Student: The target is an EfeO-type cupredoxin-like domain-containing protein from Pseudomonadota, with this sequence: MKLSLIAATLLLSMTGTAVARDLSTFTLVVKNHVYQPDELKVPAGTKFKLIVRNEDPTPEEFESTDFNREKIVLPNSSITVYVGPLRAGSYGFFGDFHQATAQGRLIAE

The binder is a nanobody, and it starts as: QLQLVESGGGLVQAGGSMRLSCAASRNIDYYIMGWHRQAPGKQRELVATIYQTAADYADSVKGRFTISRDNTKNTVYLQMNSLKVEDTAVYYCAAVSIWFGRRYWGQGTQVTVSS

A model of the two together, with the target as the first chain:
């Protein structure tokens, strides 16, 4: 009488070793005291990386009260700014040293 | 930790010149140094900045004001020429740390331009 009971237990390991994925990365450039692009589409609901490159010979301060960031960008240099998660919406940013011209928005969607 | 002391303000006739000084209590190489001003009943506004050799100015003062620094004395200057009555304000020295964006302010010095 052949009765083989093979219990194949598929153990799906749910261990918390999260593999860090590269964040979505977006670039802003300030040149002639103007941010380019002045409207940048970004993912809502997740963290992302924003590279701010200053192509001007004078320093700038990348700033947003809407997403609480304030960072110096030295002349001819770049910084990395981590942002989010953001709810869907529009979020202003500006250059503190050139507020009249250095203006923009993140559009989270 | 960083202390800023302004000097050189006072009364001057329109068309005249004046030089402000800002002595820092430590080396200023890692700071964006600047001057702000606040006229009676107005918001404080940026006048000029200097970082290393790079200077920048508000449009209202370009060609009349010059910011400079003396590294041996940890001192920043604002040379103000062709002064106008609308330049009347309290002038504040400011420093912004390039590492963390921390701001430091002096106590201010009054500049009064009479016509």
């Amino acid at each position: 009488m052949k009765l083989s009971l093979i219990a194949a237990t598929l153990l799906l390991s749910m261990t918390g070793t999260a593999v860090a994925r590269d964040l979505s990365t977006f670039t802003l450039v300030v040149k002639n005291h103007v941010y380019q692009p002045d409207e940048l589409k970004v993912p809502a609901g997740t963290k992302f990386k924003l590279i701010v490159r200053n192509e001007d010979p004078t320093p700038e301060e990348f700033e947003s009260t809407d997403f609480n960031r304030e960072k110096i960008v030295l002349p001819n240099s770049s910084i990395t700014v981590y942002v989010g998660p953001l709810r869907a919406g529009s979020y202003g940013f500006f250059g503190d040293f050139h507020q009249a011209t250095a203006q923009g928005r993140l559009i989270a969607e | 930790q960083l202390q800023l002391v302004e000097s050189g303000g006072g009364l001057v006739q329109a068309g005249g010149s004046m030089r402000l000084s800002c002595a820092a209590s430590r080396n200023i190489d890692y700071y964006i140094m600047g001057w702000h001003r606040q006229a009676p009943g107005k918001q404080r506004e940026l006048v000029a900045t200097i970082y290393q050799t790079a200077a920048d100015y508000a449009d209202s003062v370009k060609g009349r004001f010059t910011i400079s620094r003396d590294n041996t004395k940890n001192t920043v200057y604002l040379q103000m020429n062709s002064l106008k009555v609308e330049d009347t304000a309290v002038y504040y020295c400011a420093a912004v740390s390039i590492w963390f964006g921390r701001r430091y302010w002096g106590q201010g010095t009054q500049v009064t331009v009479s016509s």

How does it sit on the target?

Tutor: Every structure and every effect on binding here comes from computation, with nothing measured. Residues are numbered sequentially along each chain, without an antibody numbering scheme.

The nanobody covers a largely hydrophobic patch of loops and strands. Its I32, in CDR1, rests against the target's P59, I72 and F97, and its framework residue L46 also meets F97. In CDR2, Y51 lies over the target's P59, L74 and P75, while D56 sits against the target's T58 and hydrogen bonds to its H98. In CDR3, V96 meets the target's I72, I98 meets its L74, and R103 forms a salt bridge with its E61 and D96.

Student: Taking mutations of the nanobody in turn, what does D56L do?

Tutor: The mutant is predicted to bind far worse than the start. Leucine is close to aspartate in size, but its side chain cannot hydrogen bond to the target's H98. The mutant has no reliable placement on the target, so blaming that lost bond is an inference.

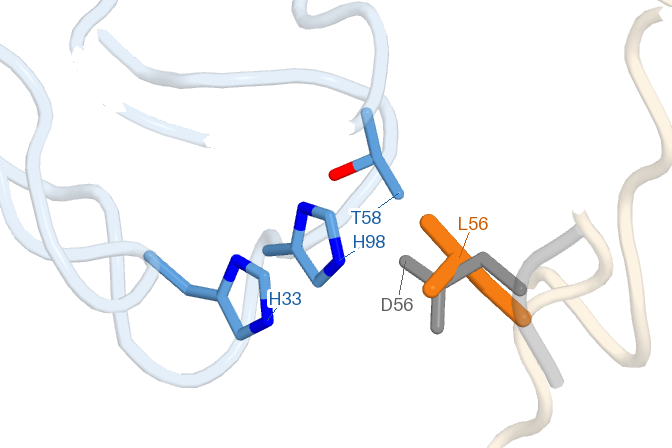
D56L beside the target's H33, T58 and H98, with the old side chain in gray, the new one in orange and target residues in blue. In every panel, a dashed line is a polar contact in that particular model; the description keeps to bonds found in a majority of the models.

Student: What about Y51G?

Tutor: Predicted binding is again far worse. The tyrosine ring covers the target's P59, L74 and P75, and aromatic rings often pair well with prolines. Glycine probably leaves that surface bare and loosens the loop, though the new complex is too uncertain to inspect.

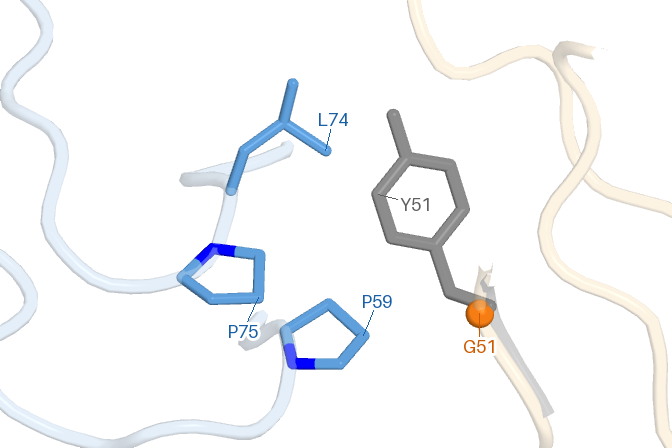
Y51G, laid onto the earlier design's pose, with the target's P59, L74 and P75.

Student: And I98Y?

Tutor: It is predicted to bind worse. The binder's isoleucine makes an aliphatic contact with the target's L74. A longer, flat side chain with a polar tip may fit there less well, but there is no dependable structure to confirm it.

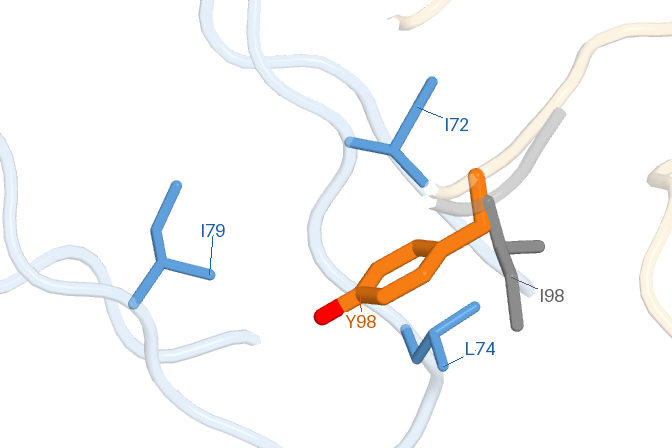
I98Y near the target's I72, L74 and I79.

Student: How does I32L fare?

Tutor: This one is predicted to bind far worse. The binder's I32 nestles among the target's P59, I72 and F97. Leucine is similarly greasy but branches one carbon farther out, which suggests that exact shape matters here. Where the leucine ends up is unresolved.

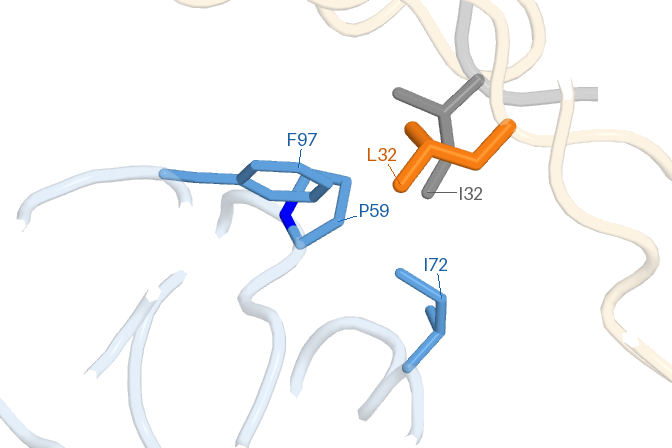
I32L with the target's P59, I72 and F97.

Student: What happens with D56N?

Tutor: The prediction is far worse binding, with no trustworthy pose. Asparagine keeps the outline of aspartate and can still hydrogen bond, but it is neutral. Taken with D56L, this suggests that the site by the target's T58 and H98 favors the carboxylate itself.

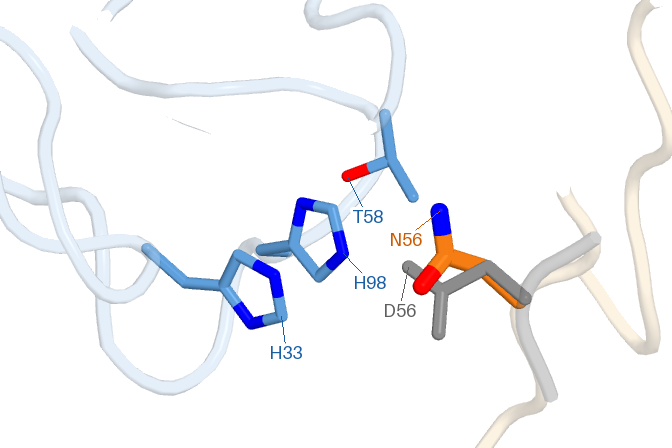
D56N alongside the target's H33, T58 and H98.

Student: And V96T?

Tutor: This mutant is predicted to bind better, and it replaces the start as the best design so far. Valine meets the target's I72, and threonine keeps that contact while also reaching the target's F97. The binder's T49 now settles against F97 too. Trading a methyl for a hydroxyl preserves the branched shape, so the gain may come from a small shift in seating around that ring.

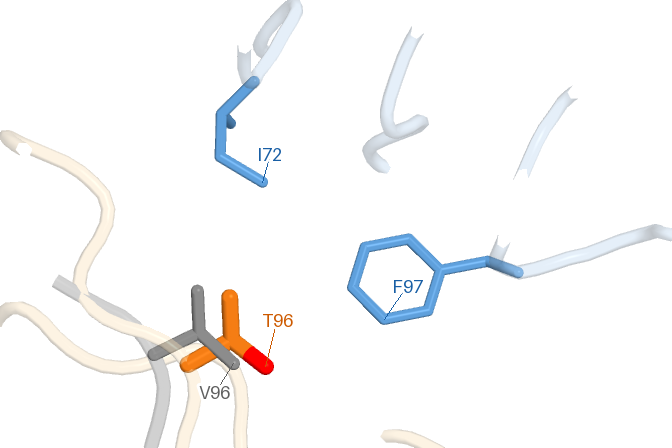
V96T with the target's I72 and F97.

Student: On that background, what does T49K+Y51W+S97N+F100T do?

Tutor: It is predicted to bind far worse than V96T alone. Beforehand, the binder's T49 meets the target's F97, and its Y51 covers the target's P59, L74 and P75. Its S97 only grazes the target's I72, and its F100 has no consistent partner. A charged lysine beside a phenyl ring could be costly, but the mutant cannot be placed with confidence, and no single mutation can be blamed.

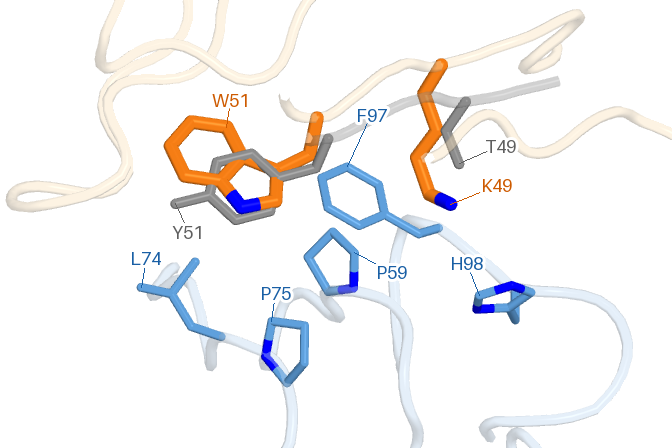
Y51W and T49K with the target's P59, L74, P75, F97 and H98.

Student: What about I32M+Y51R+A55F+R103S?

Tutor: Far worse binding is predicted here as well. The set alters two hydrophobic contacts around the target's P59, puts a large ring where alanine just brushes the target's T58, and removes the arginine that pairs with the target's E61 and D96. Any of these could matter, and the resulting pose is too doubtful to say more.

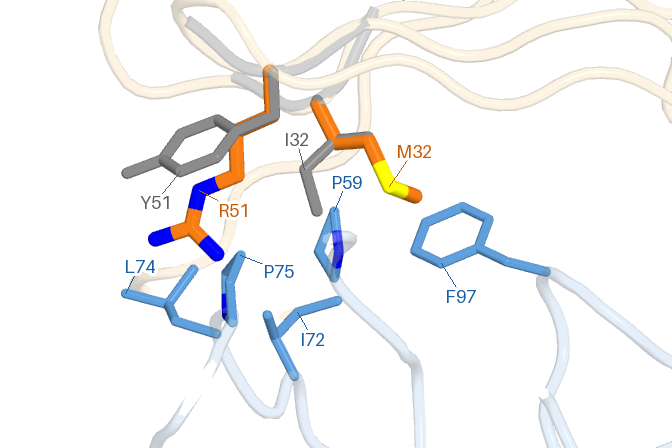
Y51R and I32M, laid onto the earlier design's pose, with the target's P59, I72, L74, P75 and F97.

Student: How does A54W do?

Tutor: The mutant is predicted to bind far worse. Alanine skims the target's P57 and T58. Tryptophan makes fuller contact with P57, but the binder's Y51 loses its contact with the target's P75. The bulky ring may gain its own foothold by pushing CDR2 out of position.

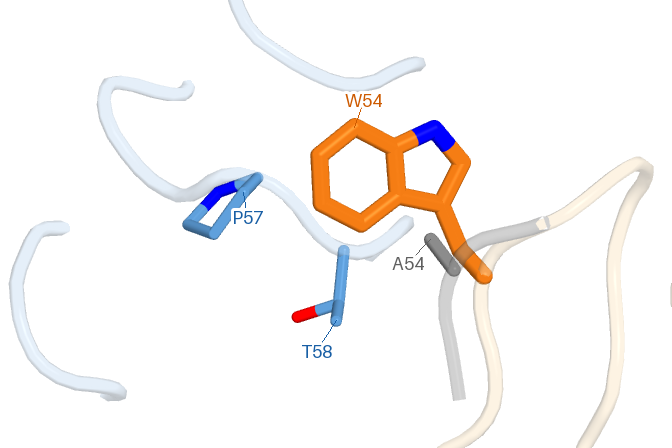
A54W next to the target's P57 and T58.

Student: And A54V+S97T+I98V+R103T?

Tutor: That combination is predicted to bind worse. The binder's positions 54 and 97 still touch the target only lightly, and its V98 still meets the target's L74. Threonine at 103, however, loses the salt bridge and finds no stable partner, and the binder's T49 comes away from the target's F97. The lost charge pairing is a plausible cause, though this mutant does not isolate it.

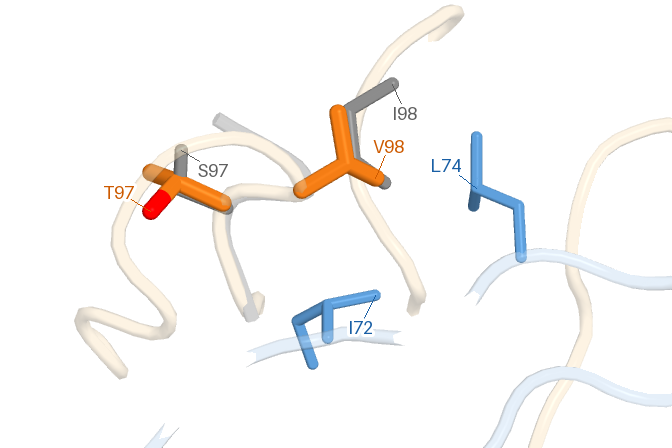
I98V and S97T with the target's I72 and L74.

Student: What does Y51W do as a single mutation?

Tutor: Predicted binding is better, so it joins V96T in the best design so far. Tryptophan lies on the same target residues as tyrosine, P59, L74 and P75, and its broader ring probably covers them more fully. It is also part of T49K+Y51W+S97N+F100T, which shows how a poor combination can hide a useful mutation.

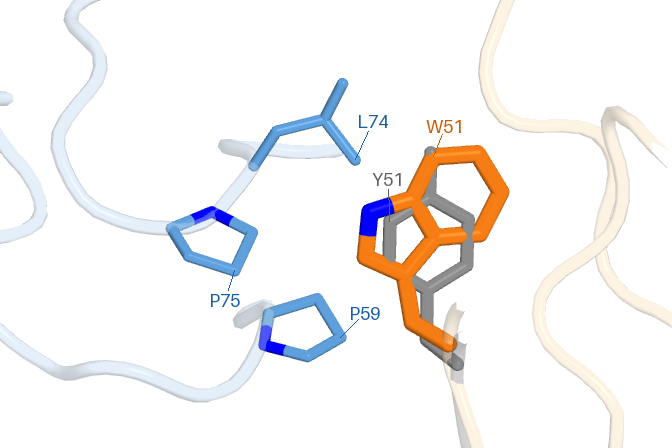
Y51W with the target's P59, L74 and P75.

Student: What about G101Y?

Tutor: It is predicted to bind worse. The binder's glycine sits at the fringe of the target's E61, E70 and I72, all on strands. Tyrosine leans on E70 alone, and its ring may be too large to settle close to that surface.

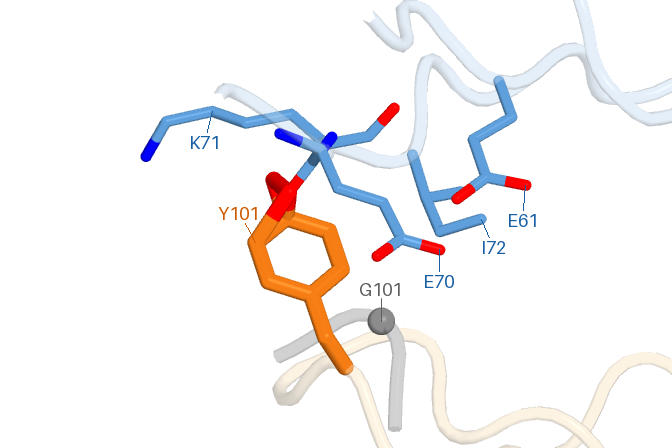
G101Y near the target's E61, E70, K71 and I72.

Student: And G101A?

Tutor: This mutant is predicted to bind better, and G101A is carried forward with V96T and Y51W. Alanine rests against both E70 and I72 of the target. A methyl group seems to fill a small gap that tyrosine cannot use as well, and it may also steady CDR3.

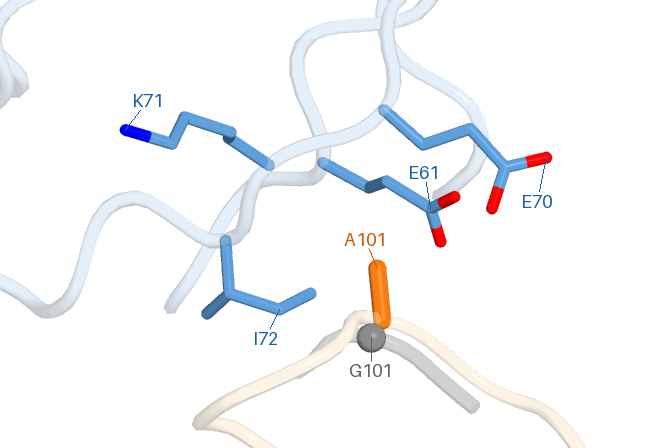
G101A near the target's E61, E70, K71 and I72.

Student: How does R103Y fare?

Tutor: It is predicted to bind far worse than the best design so far. Arginine pairs with the target's acidic E61 and D96, whereas tyrosine offers only a hydrogen bond to D96. The binder's T49 also loses the target's F97. A neutral donor appears to be a poor substitute for positive charge here.

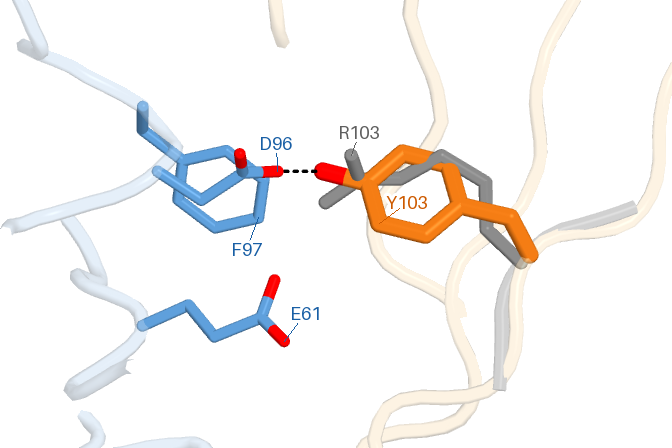
R103Y with the target's E61, D96 and F97.

Student: What happens with I32W+W51L+I98W+A101K?

Tutor: Binding is predicted to be far worse, and no credible pose emerges. All four original side chains lie against the target, together spanning its P59, E70, I72, L74, P75 and F97. Three grow considerably while the broad ring at 51 is lost, so the surfaces probably stop matching, though the effects cannot be separated.

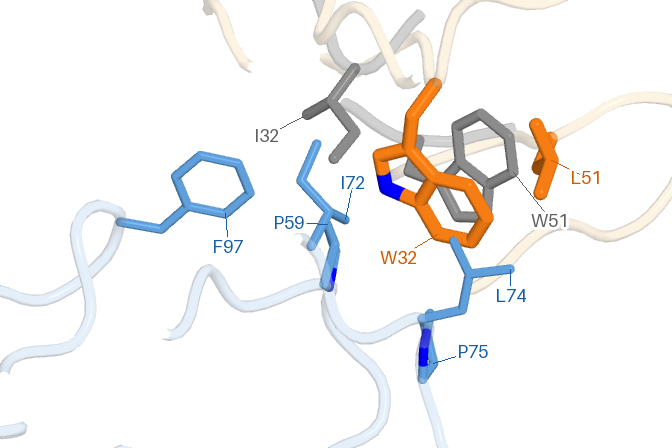
I32W and W51L with the target's P59, I72, L74, P75 and F97.

Student: And I98L?

Tutor: The mutant is predicted to bind far worse. Leucine meets the target's L74 just as isoleucine does, so the contacts do not explain the drop. Branching next to the backbone may help shape CDR3, which would also fit I98Y, but that is conjecture.

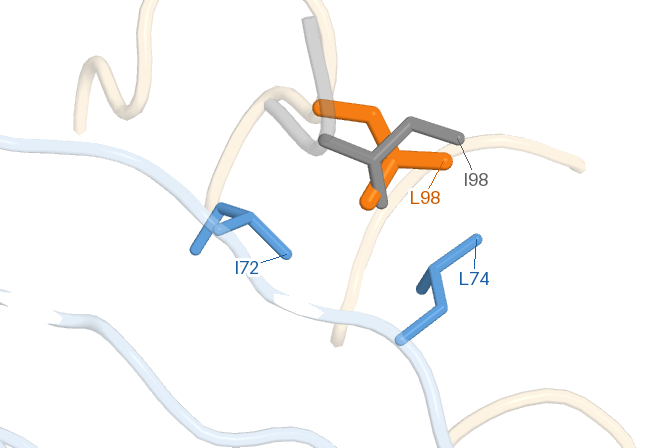
I98L beside the target's I72 and L74.

Student: What does Y30D+A55I+S97N+F100T do?

Tutor: It is predicted to bind better, and all four mutations are kept. The contacts offer no explanation. The binder's position 30 has no lasting contact before or after, and its positions 55, 97 and 100 still only graze the target's T58, I72 and E70, respectively. Loop shape or surface polarity might contribute, but the credit belongs to the set as a whole.

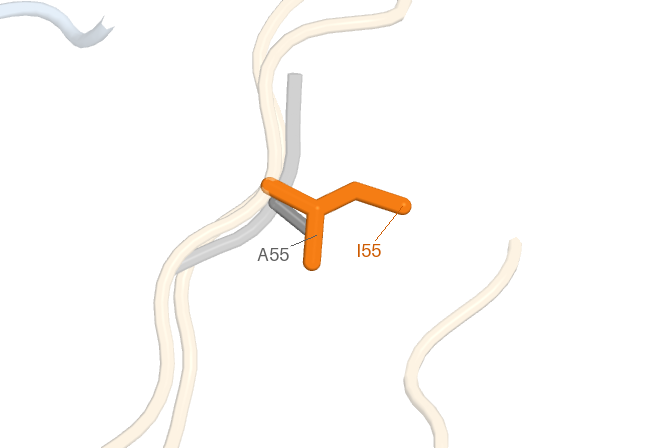
A55I, with no target residue close enough to be drawn.

Student: Which design is best overall?

Tutor: The one carrying Y30D+Y51W+A55I+V96T+S97N+F100T+G101A. It is predicted to bind far better than the start, and its interface is modelled with confidence. Its sequence is: QLQLVESGGGLVQAGGSMRLSCAASRNIDDYIMGWHRQAPGKQRELVATIWQTAIDYADSVKGRFTISRDNTKNTVYLQMNSLKVEDTAVYYCAATNIWTARRYWGQGTQVTVSS

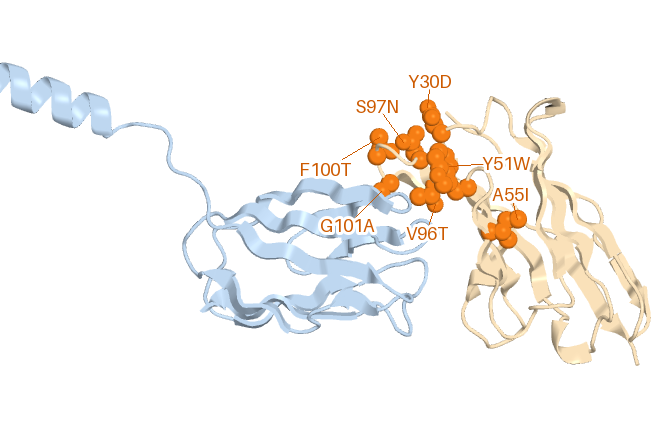
The whole final complex, with the target in pale blue, the binder in pale orange and the side chains that differ from the start as orange spheres.

Student: So what does this target want from a binder?

Tutor: The predictions favor a closely fitted cover for the target's hydrophobic P59, I72, L74, P75 and F97. On the binder, that means isoleucine at 32 and 98, a broad aromatic ring at 51, preferably tryptophan, and threonine at 96, with L46 and T49 also resting on the target's F97. Small alanine at 101 suits the space by the target's E70 and I72.

They also favor two charged anchors: aspartate at 56 for the target's H98, and arginine at 103 for its E61 and D96. The binder's peripheral positions 30, 55, 97 and 100 accept change, at least as a group.

By these predictions, the things to avoid are neutralizing either anchor, stripping the ring from 51, putting bulky aromatics at 54 or 101, and treating leucine as interchangeable with isoleucine at 32 or 98.